User: Here is the target, an archaeal PF0610-like protein with a rubredoxin-like zinc beta-ribbon domain: MTRCRDIIELLSKQAMTLRELAEWFHADTKELLIDLEHISQIIKPGKLVMDPSVCRTCGYVFKDRENRRRPSKCPKCKAEKVSEPVFSIEI

And the starting antibody Fv: VH: EVQLVESGGGLVQPGGSLRLSCAASGFTFSKSYIHWVRQAPGKGLEWVAYIEPAKDKKYYADSVKGRFTISADTSKNTAYLQMNSLRAEDTAVYYCARSRARRNRILPYLDYWGQGTLVTVSS VL: DIQMTQSPSSLSASVGDRVTITCRASQSIDVDLAWYQQKPGKAPKLLIYSAAVLRSGVPSRFSGSRSGTDFTLTISSLQPEDFATYYCQQGYSEKGWTFGQGTKVEIK

A model of the two together, with the target as the first chain:
Amino acid sequence: MTRCRDIIELLSKQAMTLRELAEWFHADTKELLIDLEHISQIIKPGKLVMDPSVCRTCGYVFKDRENRRRPSKCPKCKAEKVSEPVFSIEI
Amino acid sequence: EVQLVESGGGLVQPGGSLRLSCAASGFTFSKSYIHWVRQAPGKGLEWVAYIEPAKDKKYYADSVKGRFTISADTSKNTAYLQMNSLRAEDTAVYYCARSRARRNRILPYLDYWGQGTLVTVSS
Amino acid sequence: DIQMTQSPSSLSASVGDRVTITCRASQSIDVDLAWYQQKPGKAPKLLIYSAAVLRSGVPSRFSGSRSGTDFTLTISSLQPEDFATYYCQQGYSEKGWTFGQGTKVEIK
């Protein structure tokens, strides 16, 4: 749980992608998704906020499950200009 | 909770000066961008300026460039708008608002706003 | 600088109506478009960012979309609390953000 405390502190100060968190902690993105899920269940006061992926071409907003797969292609218009999901904590 | 509170508005004559303050709380001030947005009576919103407090990086709308100066004091969690050479068209409610940062770039939306402070420039 | 042309300037609608507001950018702004609601005497409130992402706590009757440089805000079933003025805003240019001129939604 030490990493979860460090994630909470970091995301309280800045918004980060899953890839950026992985670089910061030298951890697998799959492990970090588990940590983020845990944080979302236990954090109080405050909440974990995810800014979802958006297709830069048509504006399609990716669903929660699609975001966990790090989407790279829009299912609506097929464009490969997709933003990464961004995580933060709001108190 | 995130809060932004403006102060310093009032009545001033053309050519005069006024300094607005935006007191911030509930977030990491140095890791955010603070904006001023104004609204003339009965008119729409006009973006005025923003600052990244930690880096003293500033941008201004052309309508105020050279007359207004945005600044920040990170020790007081407060941003300022120094308004000089005021004109009648500067009459407006002035809002401060926050945008967040990611990897040292500004996020392109204003998620929290203050209540506004009225500036009237009139003889 | 990037001009945001919002239409219509005003509209009258009844509770339950579907309302659509359009904002056109003078050049590509990617998805760096936000929508705000403002009621008289109050500060604007963020509704939608990144063209289509609802802010937490915003009712699902609000939605946004992009087609090229055209952006839309839709209210699927207008409620009494939705009578307000709506603004779009581009944040694509670091050297100058701009708002549309606003759309006033009034009771018919």

Where do they meet?

Advisor: VH Arg100 pairs with target Asp51 and Glu90, while VH Arg102 and Arg103 pair with target Glu20 on a helix. VH Tyr109 and VL Tyr49 hydrogen-bond to target Asp51, and VL Asp30 pairs with target Arg56. Numbering is sequential along each chain. All structures and binding changes here are computed, not measured.

User: Would tyrosine in place of VH Arg100, with lysine in place of VH Arg103, strengthen the grip?

Advisor: No, the predicted grip weakens. The arginines form salt bridges with target Asp51, Glu90, Glu20 and Glu23. Losing some may be the cost, but the variant has no reliable pose to confirm it.

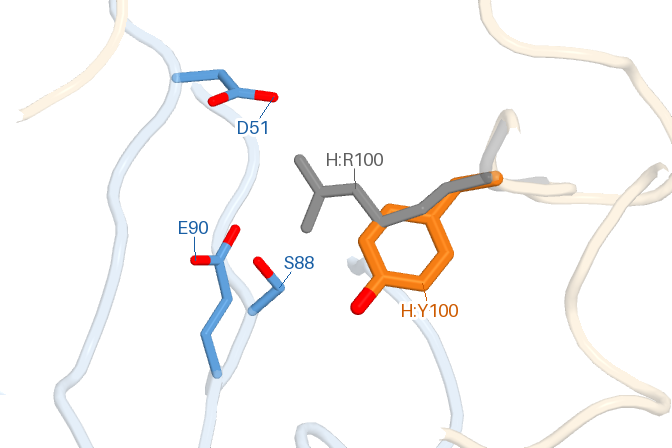
Tyrosine (orange) in place of VH Arg100 (gray), overlaid on the earlier pose near target Asp51, Ser88 and Glu90 (blue). The close-ups each come from a single predicted structure, whose polar contacts are dashed; the description keeps to bonds found in a majority of the models.

User: Does tyrosine in place of VH Lys31, with phenylalanine in place of VH Arg103, enhance affinity?

Advisor: Yes, predicted affinity rises, making this the running best. Tyr31 rests against target Lys13, which the lysine only grazes. Phe103 trades salt bridges for packing against target Met16, Glu20 and Trp24, and VH residues 101 and 103 gain backbone hydrogen bonds to target Ala15. Either ring could contribute by covering nonpolar surface.

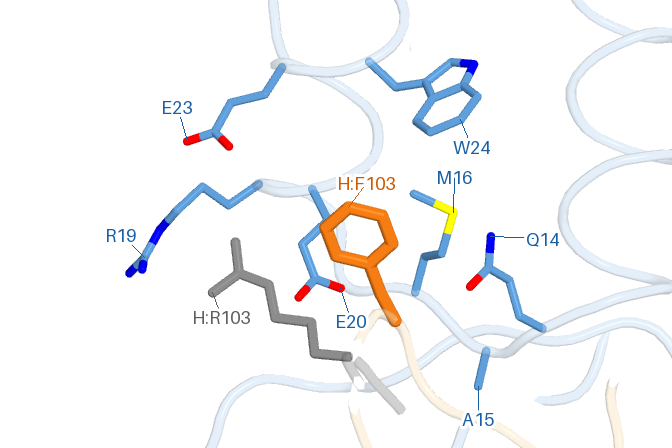
Phenylalanine in place of VH Arg103, near target Met16, Glu20 and Trp24.

User: Can leucine in place of VH Gly26, with lysine in place of VH Arg98, out-bind the running best?

Advisor: No, it roughly ties in the model, so neither stays. Gly26 only brushes target Ile91, and Leu26 and both residues at 98 lack lasting target contact.

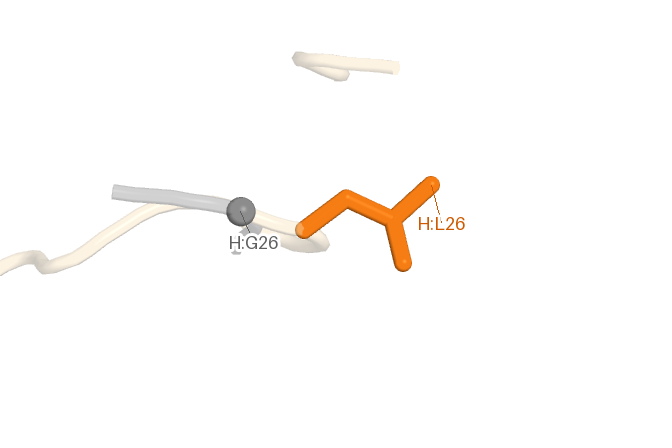
Leucine in place of VH Gly26, with no target residue nearby.

User: Would methionine in place of VH Ile106 be worth keeping?

Advisor: Yes, predicted binding improves, and it joins the running best. Neither residue steadily touches the target, so contacts don't explain the gain.

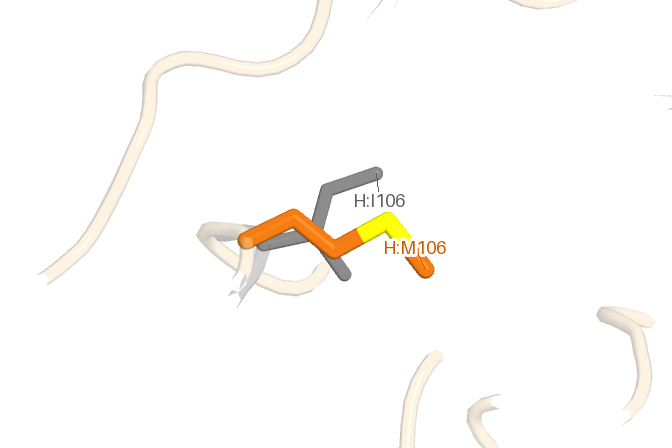
Methionine in place of VH Ile106, with no target residue nearby.

User: I'm thinking about lysine in place of VH Tyr109 and asparagine in place of VL Tyr49. Worth it?

Advisor: Probably not; binding is predicted to fall sharply. Lys109 turns a hydrogen bond with target Asp51 into a salt bridge, but the shorter Asn49 loses the tyrosine's packing and hydrogen bond there. Hydrogen bonds to target Ser88 and Cys58 also vanish.

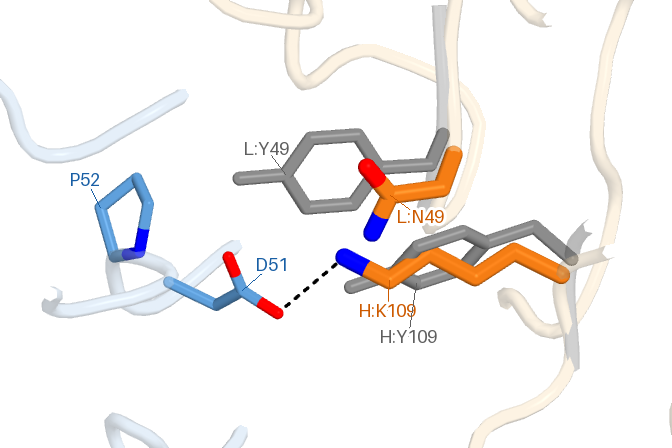
Asparagine in place of VL Tyr49 and lysine in place of VH Tyr109, near target Asp51 and Pro52.

User: Would proline in place of VH Ala101 tighten the hold?

Advisor: Yes, the modelled hold tightens, and proline is carried forward. Both residues pack against target Gln14 and share a backbone hydrogen bond with target Ala15. Proline restricts backbone rotation, so it may steady CDR-H3 in its bound shape.

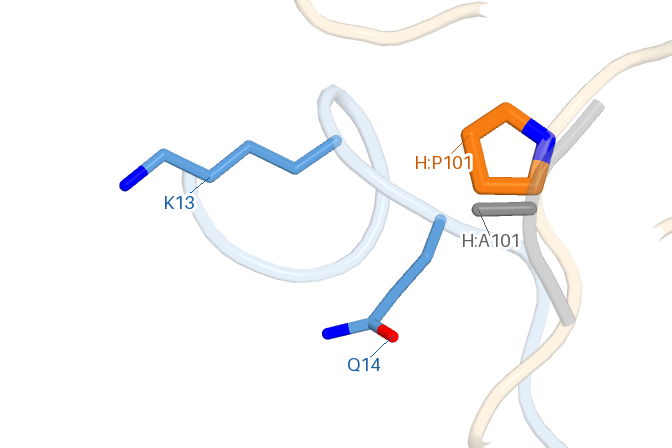
Proline in place of VH Ala101, near target Lys13 and Gln14.

User: Does phenylalanine in place of VH Leu110 raise affinity over the running best?

Advisor: No, predicted affinity is comparable, and leucine stays. Neither side chain makes lasting contact with the target.

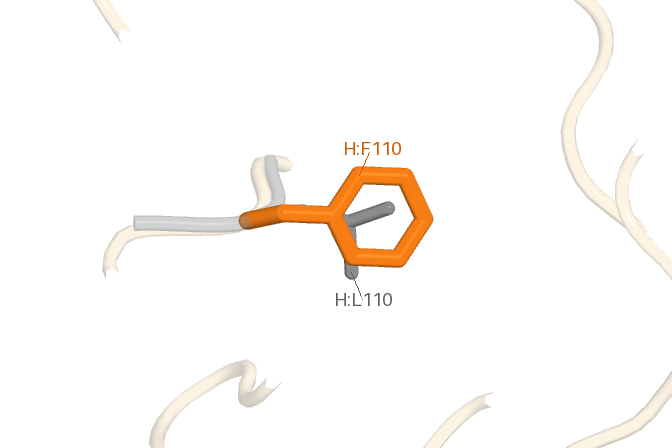
Phenylalanine in place of VH Leu110, with no target residue nearby.

User: Can lysine in place of VH Tyr31 beat the running best?

Advisor: No, it is predicted to fall far short. Both residues lie against target Lys13, but a ring can cradle that side chain, whereas another lysine brings like charge. This lone reversion shows that Tyr31 matters in its own right.

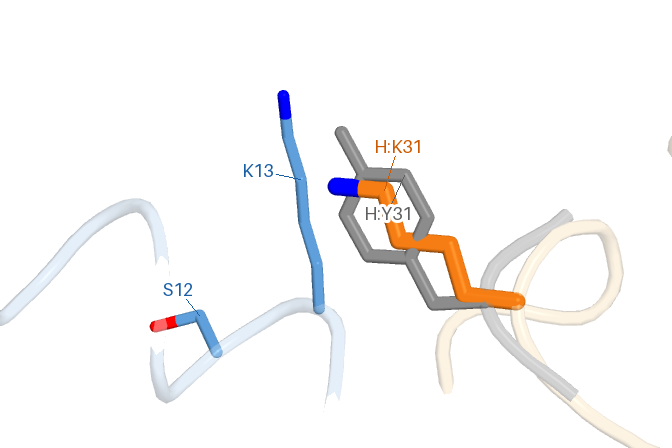
Lysine in place of VH Tyr31, near target Ser12 and Lys13.

User: Would glutamine in place of VH Leu107, with lysine in place of VL Asp30, be worth adopting?

Advisor: No, predicted binding declines steeply. Leu107 packs against target Ala15, and Asp30 pairs with target Arg56. A polar replacement and a reversed charge plausibly spoil both, though the variant's pose is too uncertain to tell.

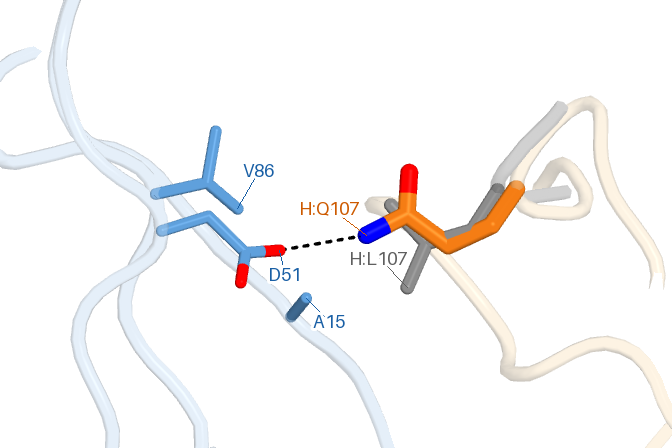
Glutamine in place of VH Leu107, near target Ala15, Asp51 and Val86.

User: What about alanine in place of both VH Thr28 and VH Pro101?

Advisor: Probably not; a drop in binding is expected. Ala28 merely skims target Ser12, where threonine has no steady contact, and Ala101 keeps proline's contacts. The drop fits the idea that proline stiffens the loop, though both mutations could contribute.

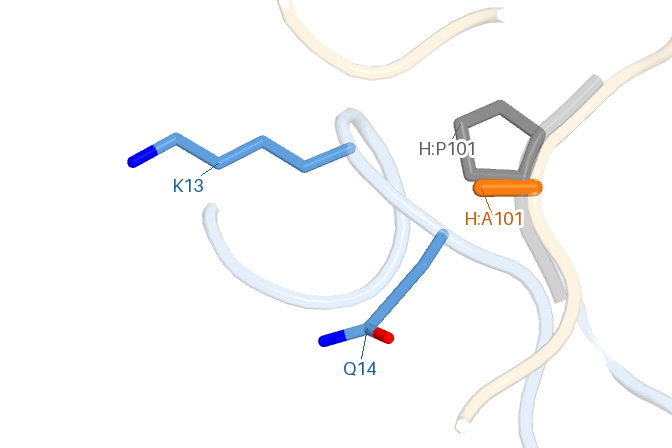
Alanine in place of VH Pro101, near target Lys13 and Gln14.

User: Would arginine in place of VH Tyr109, with isoleucine in place of VL Val31, strengthen the grip?

Advisor: Yes, the predicted grip strengthens, and both enter the running best. Arg109 replaces the hydrogen bond to target Asp51 with a salt bridge, this time with VL Tyr49 intact. The larger Ile31 keeps valine's packing against target Arg56 and also reaches target Val54. Their shares can't be separated.

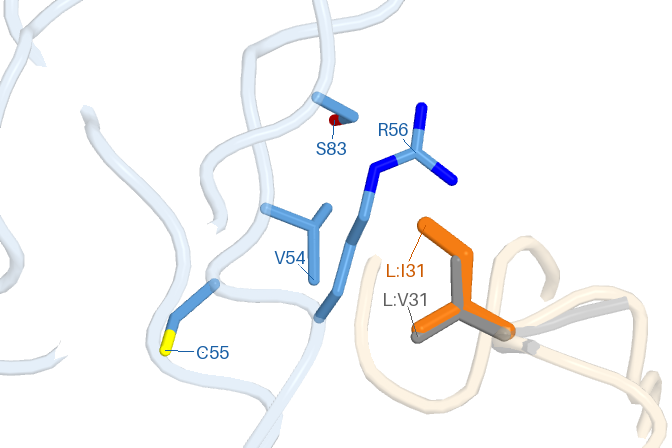
Isoleucine in place of VL Val31, near target Val54 and Arg56.

User: Does isoleucine in place of VH Arg102, with leucine in place of VH Arg109, enhance affinity?

Advisor: No, computed affinity is greatly diminished. Ile102 still packs against target Ala15 and Val86 but cannot pair with target Glu20, and Leu109 loses target Asp51. These acidic sites apparently want charged partners.

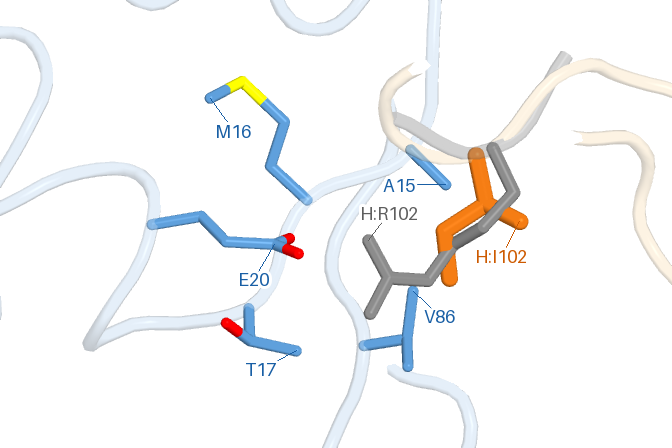
Isoleucine in place of VH Arg102, near target Ala15, Glu20 and Val86.

User: Can valine in place of VH Tyr31, with serine in place of VH Arg102, out-bind the running best?

Advisor: No, it falls short in the model. Val31 still meets target Lys13, though without a broad ring. Little Ser102 gives up the salt bridge to target Glu20 and the packing against Val86, only grazing Gln14 and Ala15.

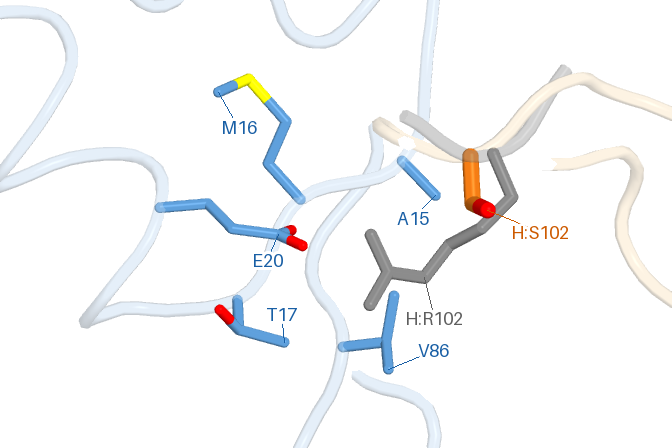
Serine in place of VH Arg102, near target Ala15, Glu20 and Val86.

User: Would lysine in place of VH Tyr31, with histidine in place of VL Ala52, be worth keeping?

Advisor: No, predicted binding declines. Lys31 again sets like charge against target Lys13. His52 keeps alanine's contact with target Gly59 and adds Val54, but may crowd its neighbours: VL Ile31 loses its packing and VL Tyr49 its hydrogen bond. The decline is smaller than with Lys31 alone in an earlier design, so histidine's own effect is unclear.

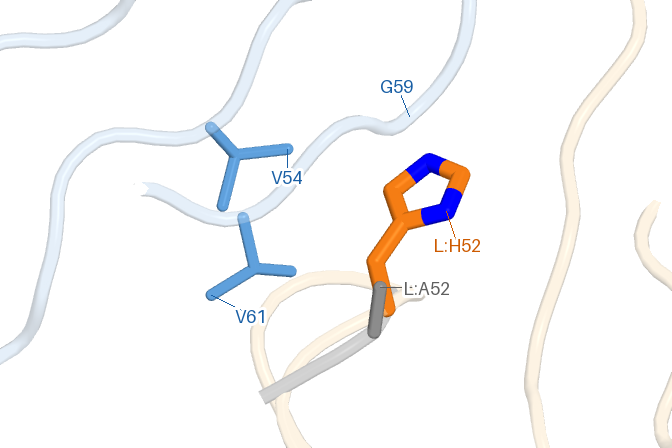
Histidine in place of VL Ala52, near target Val54, Gly59 and Val61.

User: I'm considering lysine in place of VH Leu107 and arginine in place of VL Tyr49. Worth it?

Advisor: Probably not; a large loss of binding is predicted. Lys107 leaves target Ala15, which leucine covers. Arg49 forms a salt bridge with target Asp51, but at the expense of the tyrosine's packing.

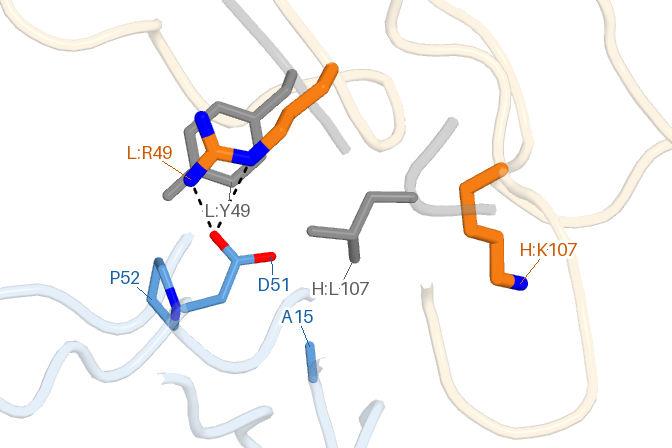
Arginine in place of VL Tyr49 and lysine in place of VH Leu107, near target Ala15, Asp51 and Pro52.

User: Would serine in place of VH Tyr31, with lysine in place of VL Tyr49, firm up the hold?

Advisor: No, the modelled hold is much weaker. Ser31 hardly reaches target Lys13, and VH Arg102 slips off target Val86. Lys49 swaps the ring's contacts for a salt bridge with target Asp51, which may add little when VH Arg109 already supplies one.

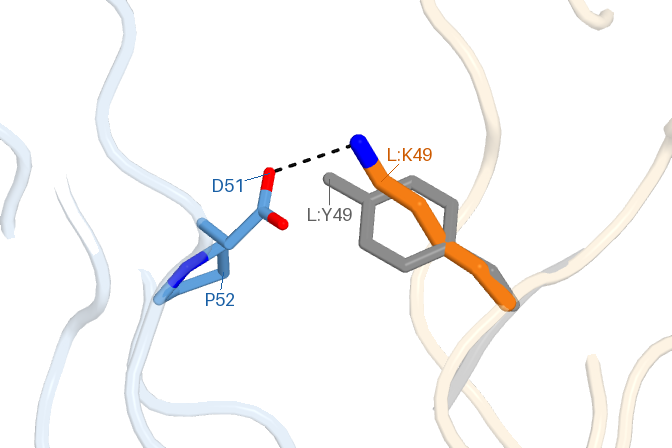
Lysine in place of VL Tyr49, near target Asp51 and Pro52.

User: Which design is best overall?

Advisor: The one with VH Tyr31, Pro101, Phe103, Met106 and Arg109, plus VL Ile31. Its modelled interface is confident, and it is predicted to bind far better than the start: VH: EVQLVESGGGLVQPGGSLRLSCAASGFTFSYSYIHWVRQAPGKGLEWVAYIEPAKDKKYYADSVKGRFTISADTSKNTAYLQMNSLRAEDTAVYYCARSRPRFNRMLPRLDYWGQGTLVTVSS VL: DIQMTQSPSSLSASVGDRVTITCRASQSIDIDLAWYQQKPGKAPKLLIYSAAVLRSGVPSRFSGSRSGTDFTLTISSLQPEDFATYYCQQGYSEKGWTFGQGTKVEIK

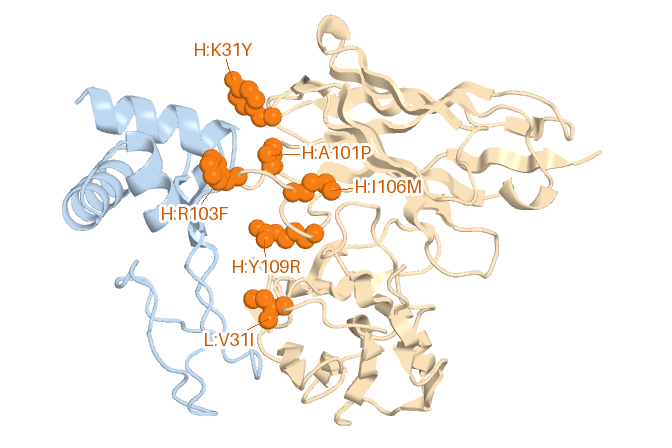
The final complex, with the target pale blue, the binder pale orange and changed side chains as orange spheres.

User: So what does this target want from a binder?

Advisor: Along target Lys13 to Trp24, the predictions favor aromatic and nonpolar side chains: tyrosine at VH 31, proline at VH 101, phenylalanine at VH 103 and leucine at VH 107. They also favor VH Met106, for reasons unexplained, and retain VH Arg100, which now hydrogen-bonds to the backbone of target Ser12 and Ile89.

They favor opposite charges for target Glu20, Asp51 and Arg56, supplied by VH Arg102, VH Arg109 and VL Asp30. VL Tyr49 adds a ring and a hydrogen bond at target Asp51, and VL Ile31 covers target Val54 and Arg56.

They disfavor lysine facing target Lys13 or Arg56, uncharged replacements for those arginines, polar residues at VH 107, and giving up VL Tyr49, even for a salt bridge. Apart from the Lys13 clash, these cautions rest on paired mutations, so they are less certain.